# Fitting a nanobody to a spider DUF1758 protein

The target is a DUF1758 domain-containing protein from the spider *Trichonephila clavata*, and the sequence used may represent just one domain.

Target sequence: MNAVKQRRTAIRGAFTKSANNLEDLLSSELSDVKFDEIEVTLEQLSVKFKQLKECDDQVHDLLQQEKCSQDIYEKEYLSYEKYEDRFIALKTKVNRITKPLSNEDGSSKNTQFTESVPHLKLPEIELRKFDGNPKE

The site spans two helices and their adjoining loops, offering hydrophobic side chains, charged groups and exposed backbone. The binder is a 118-residue nanobody.

Starting binder: QVQLVETGGGLVQPGGSLKLSCAASGSSSGSVRVGWYRQAPGKQRELVATMVFRRIIDSEDSVKGRFTISRDNAKNTVYLQMNSLKPEDTAVYYCNALYLKNLDDDYWGQGTQVTVSS

The two are predicted to dock like this:
Amino acid sequence: MNAVKQRRTAIRGAFTKSANNLEDLLSSELSDVKFDEIEVTLEQLSVKFKQLKECDDQVHDLLQQEKCSQDIYEKEYLSYEKYEDRFIALKTKVNRITKPLSNEDGSSKNTQFTESVPHLKLPEIELRKFDGNPKE
Amino acid sequence: QVQLVETGGGLVQPGGSLKLSCAASGSSSGSVRVGWYRQAPGKQRELVATMVFRRIIDSEDSVKGRFTISRDNAKNTVYLQMNSLKPEDTAVYYCNALYLKNLDDDYWGQGTQVTVSS
């Protein structure tokens, strides 16, 4: 347990440093930033996130072996979720920059209603799952 | 409030050249991605070329080697140099911009007509 948590603490520090660096690049003036720096920094962040996921899986397995209380499980999950949420947010911002709009999505900011979800689903009376759903 | 205005369209013979311009007004400093799209009658709008920061990151295969995107940040203007024009290049050409201050919304110009015909 302690050895895995020590390694995780080091990787969390490296993740945070890489995430801060990426945020700094995204806030920089266009003349000061190269496209390759953003891509490389996101790749480095992705590697650190993958390593964190491996550590948190090991911590989860050890907590099950120790039969820890639900409160301890929830605390560990919430700690991991914070890093996952930050990674997703940064990756999404970079993808908005680096991915040109698709041919159909050129005006997509107002076209979420034109997603094929209602047109592709079979007729259903069930209320939409979006009520209380945090999905975009 | 950013407004994009395309100019430089018109009628041209096959094999000819045109240079499209997209001038930004309002607050265009800091646009992180710019691009050109086109829509021919009865067809879906398609990507022509895009640039992130000062680097070209994509261009449509049918225009590769013939069309070149560029930008002049001092003039807040994006260009599309179109060479060796063909009748199938006939379309309305739109410029597009994305700004770091508003990554949720793209800005679009009104379009400029390009017609390649004898």

Structures and outcomes alike are computed, not measured: each verdict on binding comes from assessing a predicted interface. Each variant is compared with its parent, the best design so far, and its substitutions are carried forward only where stated. All substitutions are in the binder, and numbering runs sequentially along each chain, without an antibody scheme.

## S31W and D104W

Two peripheral residues become tryptophan: S31 in CDR1, which grazes target L30, and D104 in CDR3, which grazes target R96 and K109. The pair is a predicted loss for binding. No reliable pose emerges, so the cause is unclear, though these edges may lack room for large rings.

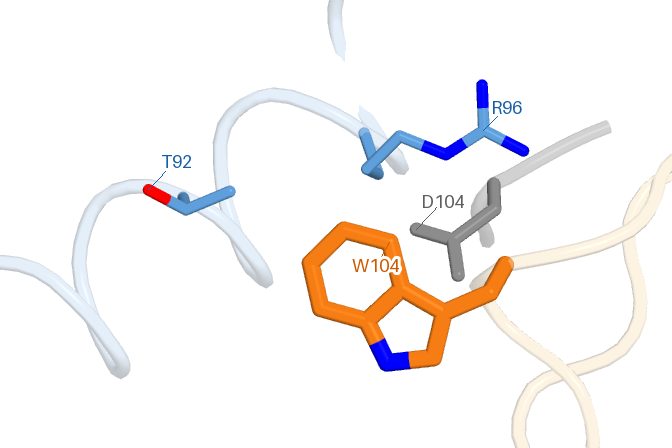
D104W beside target T92 and R96, with the old side chain gray, the new one orange and target residues blue. In every panel, a dashed line is a polar contact in that particular model; a bond that most other predictions lack is treated as absent in the text.

## R33Q, F53L, R55L and L103P

In CDR1, R33 hydrogen-bonds to the backbone of target R96 and K99. In CDR2, F53 lies against target L30, V33 and I38, and R55 forms a salt bridge with target D36. In CDR3, the backbone of L103 bonds to target R96. With all four replaced, the variant is predicted to lose much affinity. It cannot be placed with confidence. Lost charges and proline's backbone constraints are plausible causes, but cannot be separated.

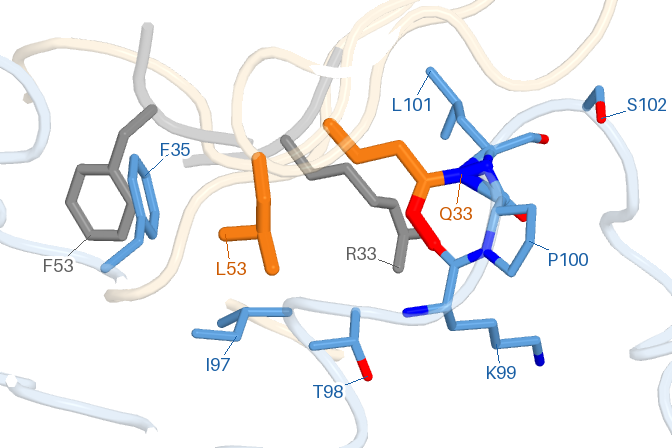
R33Q and F53L with target F35 and the stretch from I97 to S102.

## V32I, R54K and D104Y

V32 in CDR1 contacts target L30 and I97, R54 in CDR2 bonds to the backbone of target L30, and D104 is peripheral. Relative to the parent, the variant is expected to bind worse. Its pose is uncertain. Although two substitutions are conservative, added bulk at position 32 could crowd the target.

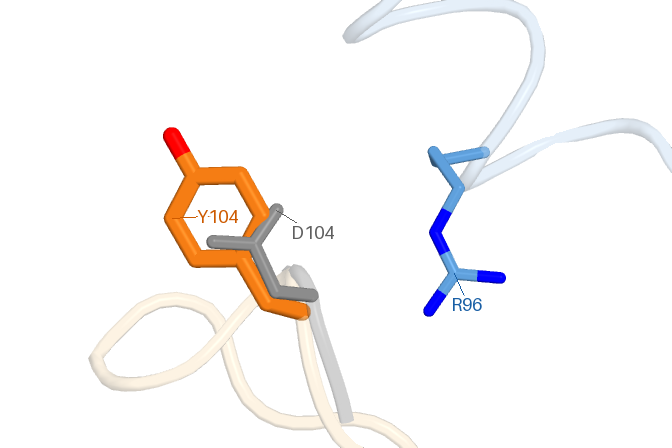
D104Y near target R96, with the variant laid onto the parent's pose.

## S31F and L100W

Aromatic rings replace S31, near target L30, and CDR3 residue L100, which brushes target L26, S28 and I97. The pair is predicted to be roughly binding-neutral, and the parent stays. In a shifted pose, W100 lies along target S27 to L30, while F31 finds no lasting partner. Binder F53 trades target V33 and I38 for target S31 and D32, so gains and losses may cancel.

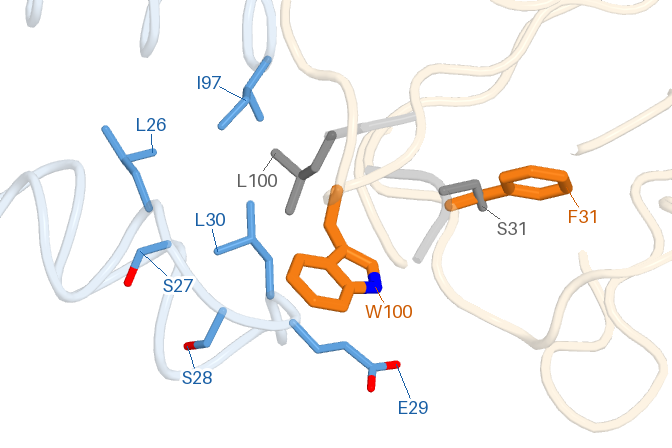
L100W and S31F with target L26 to L30 and I97.

## G30F, R55H, L98W and D106F

G30 in CDR1 skims target L30, and R55 pairs with target D36. In CDR3, L98 rests against target R96, with which D106 forms a salt bridge. The variant's computed affinity falls steeply. There is no dependable pose, but removing two salt-bridge partners while adding bulk around target R96 offers a likely explanation.

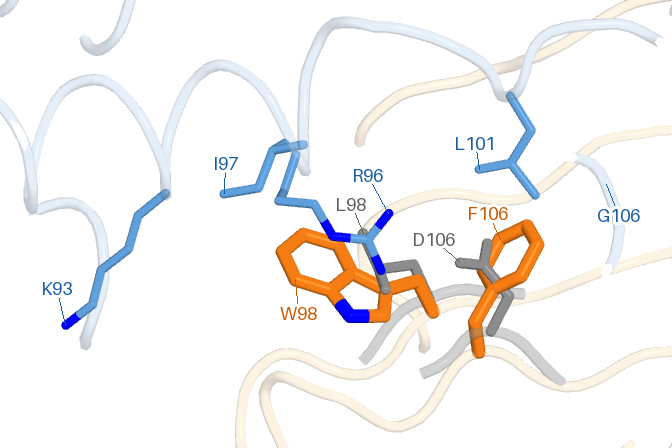
D106F and L98W, laid onto the parent's pose, near target K93, R96, I97 and L101.

## R33S, L98I, L103V and D106S

All four original residues touch target R96, through hydrogen bonds, packing or a salt bridge. Compared with the parent, the variant is predicted to bind worse. Its placement is unresolved. The two serines are probably too short to reproduce the polar contacts of arginine and aspartate.

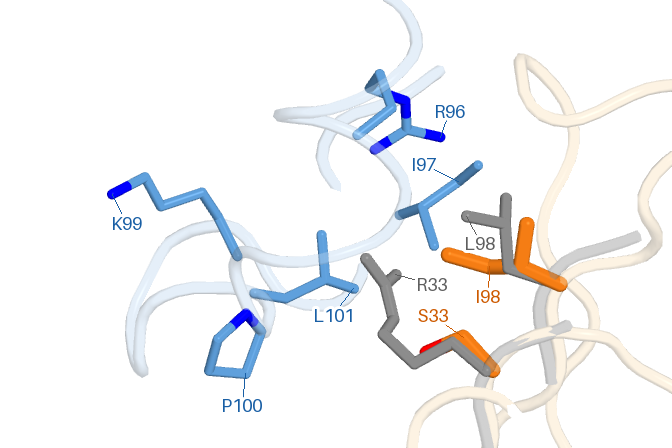
R33S and L98I, laid onto the parent's pose, near target R96, I97 and K99 to L101.

## S31H and R33M

Histidine replaces the marginal S31, and methionine replaces R33, which bonds to the target backbone and leans on target P100. Together they are a large predicted loss for binding. No trustworthy pose results. Methionine retains much of arginine's length but cannot donate side-chain hydrogen bonds, which may explain the decline.

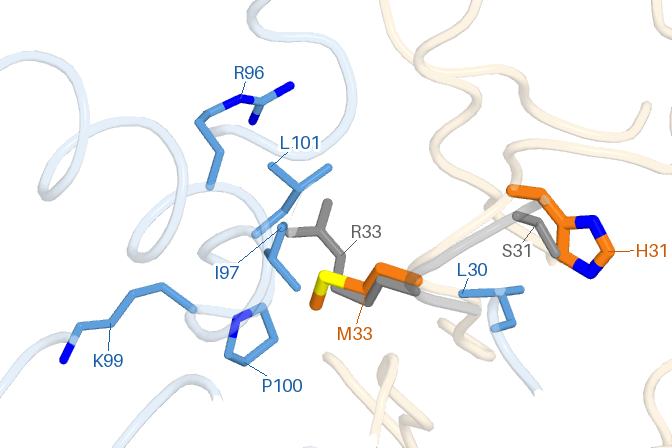
R33M and S31H, laid onto the parent's pose, near target L30, R96, K99 and P100.

## D105L and D106E

In CDR3, D105 only skirts target R96, whereas D106 pairs with it and contacts target L101. The variant loses predicted affinity. Its contacts cannot be assigned reliably. Glutamate preserves the charge at position 106, so either its extra length or the neighboring leucine may be responsible.

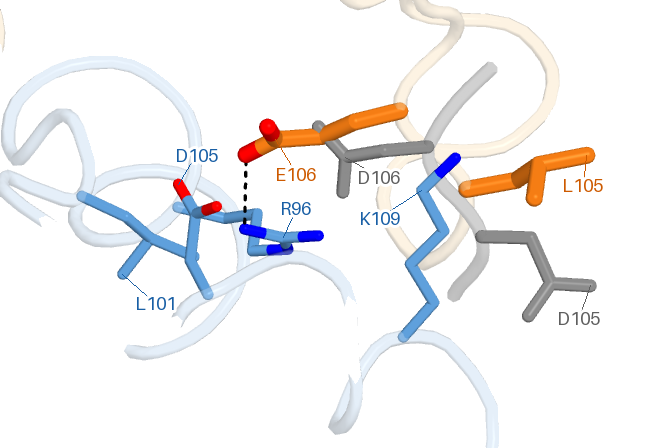
D106E and D105L with target R96, L101, D105 and K109.

## F53R, R55K and D106G

F53 covers a hydrophobic patch on the target, while R55 and D106 pair with target D36 and R96, respectively. The variant is expected to bind far worse than the parent. No convincing pose is found. Placing a charge on the patch and deleting a salt-bridging carboxylate could both be costly.

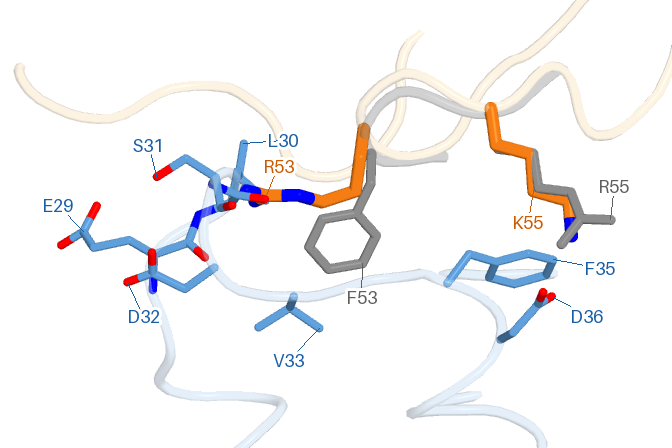
F53R and R55K, laid onto the parent's pose, near target L30, V33, F35 and D36.

## V32A and R54S

Two side chains shrink: V32, against target L30 and I97, and R54, bonded to the backbone of target L30. The pair is a predicted gain for binding, and the variant becomes the parent.

A32 makes only light contact and S54 none that persists, but their neighbors adjust. Binder R33 moves a backbone hydrogen bond from target K99 to I97, binder L98 reaches target I97, and R55 adds a salt bridge to target E39. The smaller side chains may let these residues seat better.

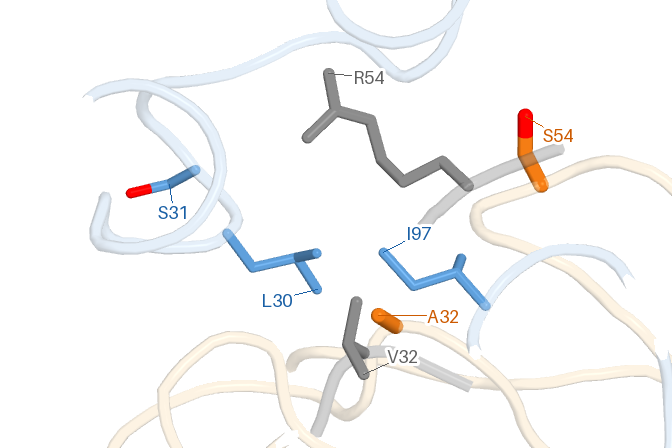
V32A and R54S with target L30, S31 and I97.

## S31A, R33T and V52Y

Binder S31 grazes target L30, R33 now bonds to the backbone of target R96 and I97, and V52 in CDR2 contacts target F35 and I97. The variant is predicted to lose affinity.

The pose shifts, with Y52 against target I97 and T98. T33 keeps the bond to target I97 but not R96, and binder Y37 and D106 lose their packing against target L101. A looser hold on this loop is a plausible cause.

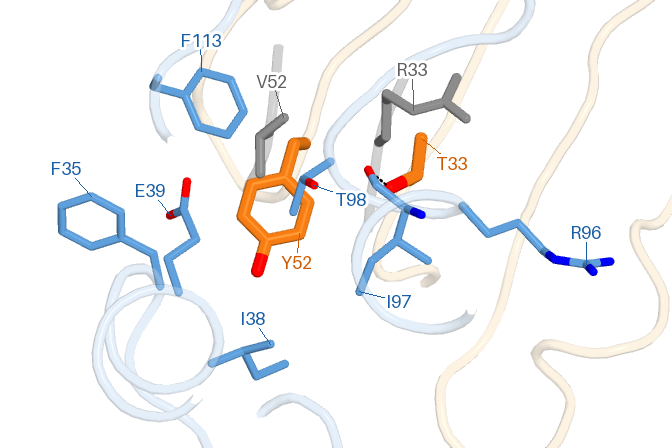
V52Y and R33T with target F35, R96, I97 and T98.

## S31T and F53E

Threonine replaces the peripheral S31, and glutamate replaces F53, whose ring meets target L30, V33, F35 and I38. Relative to the parent, predicted binding is far worse. E53 contacts target K34 and F35 and bonds to the latter's backbone, while R33 loses its bond to target I97. The new polar contact probably cannot repay the lost hydrophobic packing.

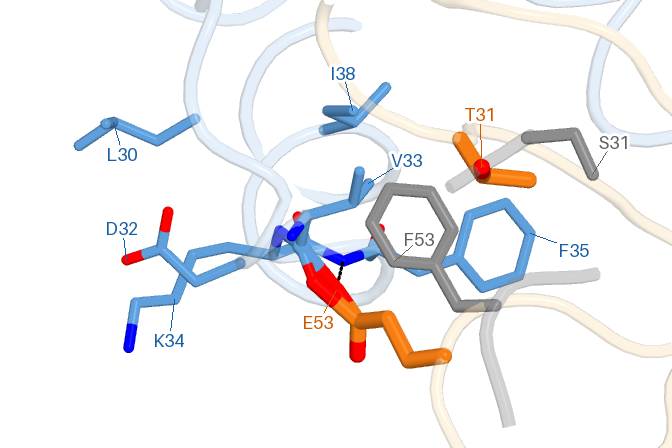
F53E and S31T with target L30, V33, K34, F35 and I38.

## G30P, A32V, F53G and D58Y

G30 and A32 lightly touch target L30, F53 covers the hydrophobic patch, and D58 in CDR2 has no stable partner. The combination is a predicted loss for binding.

The restored V32 meets target I97 in a shifted pose, but the other new residues make no steady contact. R33 loses its bond to target I97 and its contact with P100, and R55 separates from target E39. Removing the side chain at position 53 may deprive CDR2 of support.

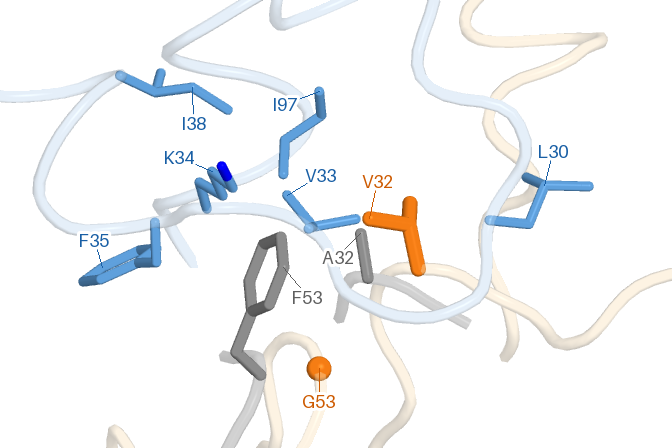
F53G and A32V with target L30, V33, F35, I38 and I97.

## G30P, S31P, F53V and I56V

Prolines replace G30 and S31, both at the fringe of target L30. Valines replace F53, on the hydrophobic patch, and I56, a CDR2 residue without steady contact. The variant gains predicted affinity and becomes the parent.

The pose shifts: P30 meets target E29, and V53 lies against target L30, S31 and D32. S54 now hydrogen-bonds to target D32 through both backbone and side chain, although salt bridges to target E29 and E39 disappear. A smaller hydrophobic residue may let CDR2 approach D32, and the prolines may stiffen CDR1, but neither effect is isolated.

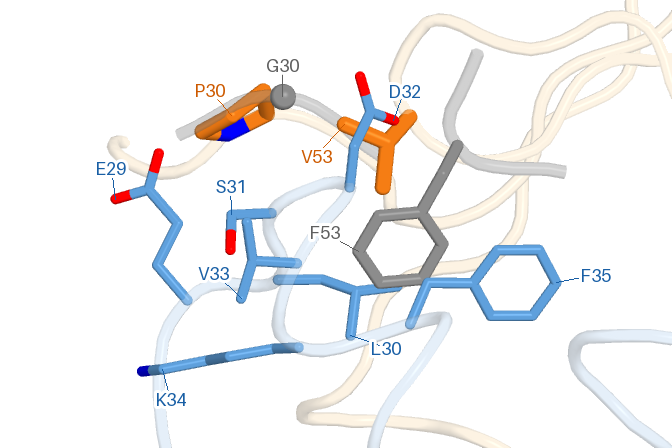
F53V and G30P with target E29 to F35.

## A32K and S54R

Long, positive side chains replace A32, which brushes target L30, and S54, which bonds to target D32. The variant is expected to bind far worse than the parent. K32 reaches the backbone of target L26 and contacts L30 and I97, but R54 hardly meets target D32, and binder R33 and L103 lose contacts with target I97. Close fit seems to matter more here than opposite charge.

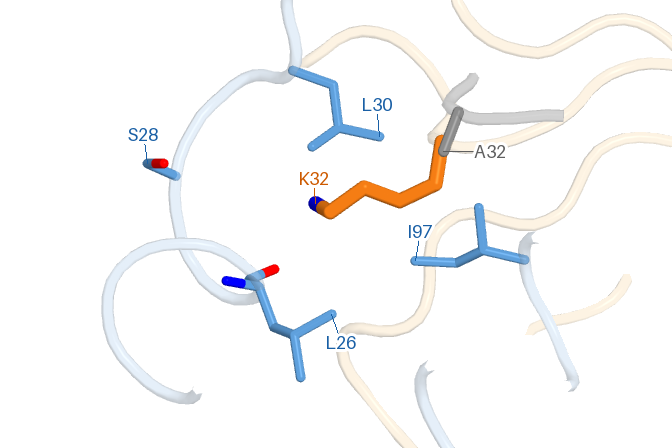
A32K with target L26, S28, L30 and I97.

## I57T, D58Y and D105R

In CDR2, I57 rests on target T98 and D58 grazes target P100, while binder D105 has no persistent contact. The trio is a predicted gain for binding and is carried forward. R105 only brushes target R96, and T57 and Y58 have no steady partners, so the contacts do not explain the improvement.

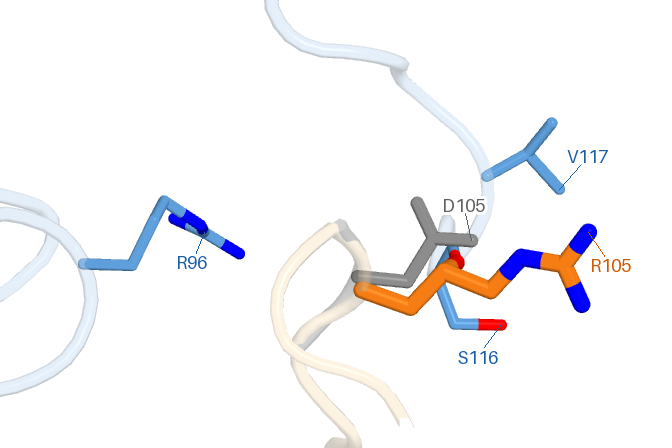
D105R near target R96, S116 and V117, with the old binder laid onto the new pose.

## R33K and L103K

R33 bonds to the backbone of target R96 and I97, while L103 contacts target K93 and I97 and bonds to R96. With lysine at both positions, predicted affinity drops sharply. In the shifted pose, K33 bonds to the backbone of target R96 and K99, and K103 disengages. Binder Y37 and T50 lose packing against target L101 and P100, respectively. Nearby positive charges on the target may repel K103.

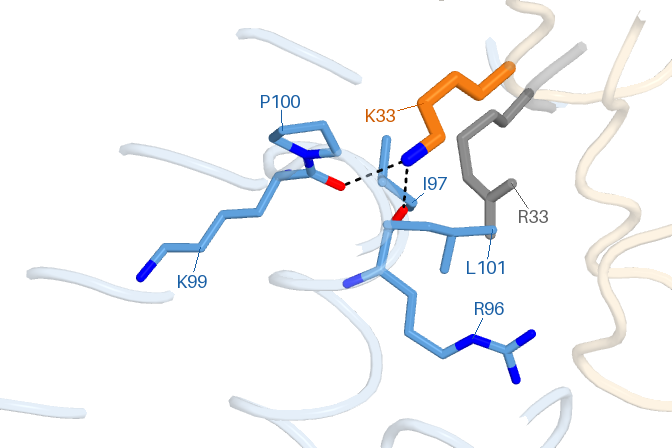
R33K with target R96, I97 and K99 to L101.

## A32S and R33K

Serine replaces A32, which lightly touches target L30 and I97, and lysine again replaces the backbone-binding R33. Relative to the parent, the variant is predicted to bind far worse. The pose shifts and S32 contacts target L30. Again K33 bonds to target K99 instead of I97, and T50 leaves target P100. This recurrence suggests that lysine's amine cannot stand in for arginine's broad guanidinium group.

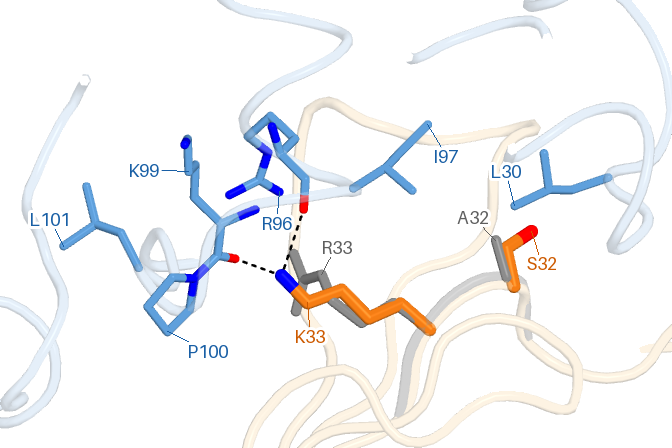
R33K and A32S near target L30, R96, I97, K99 and P100, with the old binder laid onto the new pose.

## The resulting design and what the target favors

The best design carries G30P, S31P, V32A, F53V, R54S, I56V, I57T, D58Y and D105R. It has a confidently modelled interface and is predicted to bind far better than the starting binder.

Final binder: QVQLVETGGGLVQPGGSLKLSCAASGSSSPPARVGWYRQAPGKQRELVATMVVSRVTYSEDSVKGRFTISRDNAKNTVYLQMNSLKPEDTAVYYCNALYLKNLDRDYWGQGTQVTVSS

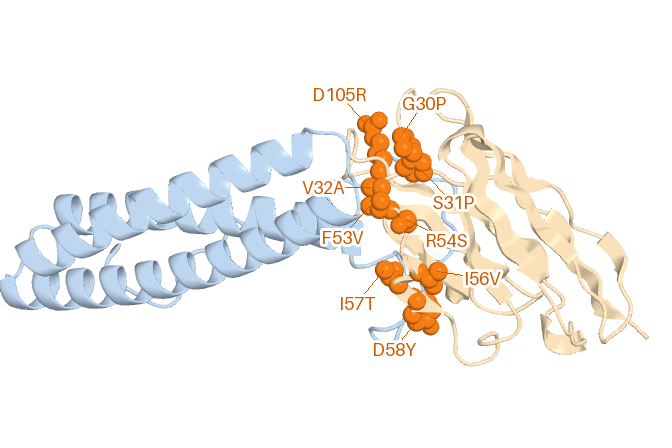
The final complex, with the target pale blue, the binder pale orange and side chains that differ from the start as orange spheres.

The predictions favor a binder that holds the target segment from R96 to L101. Arginine at position 33 bonds to its backbone, aspartate at 106 pairs with target R96, and leucines at 98 and 103 cover target I97. Binder L47 and T50 support target P100, while Y37 engages target L101. On the site's other side, the favored CDR2 has valines at 52 and 53 for hydrophobic packing, serine at 54 for target D32, and arginine at 55 for target D32 and D36. Alanine appears to suit position 32.

The predictions discourage long side chains at 32 and 54, and charge or glycine at 53. Every variant replacing R33, R55, L103 or D106 has weaker predicted binding, even when charge is conserved. Because the substitutions always come in groups, these preferences remain inferences about the individual positions.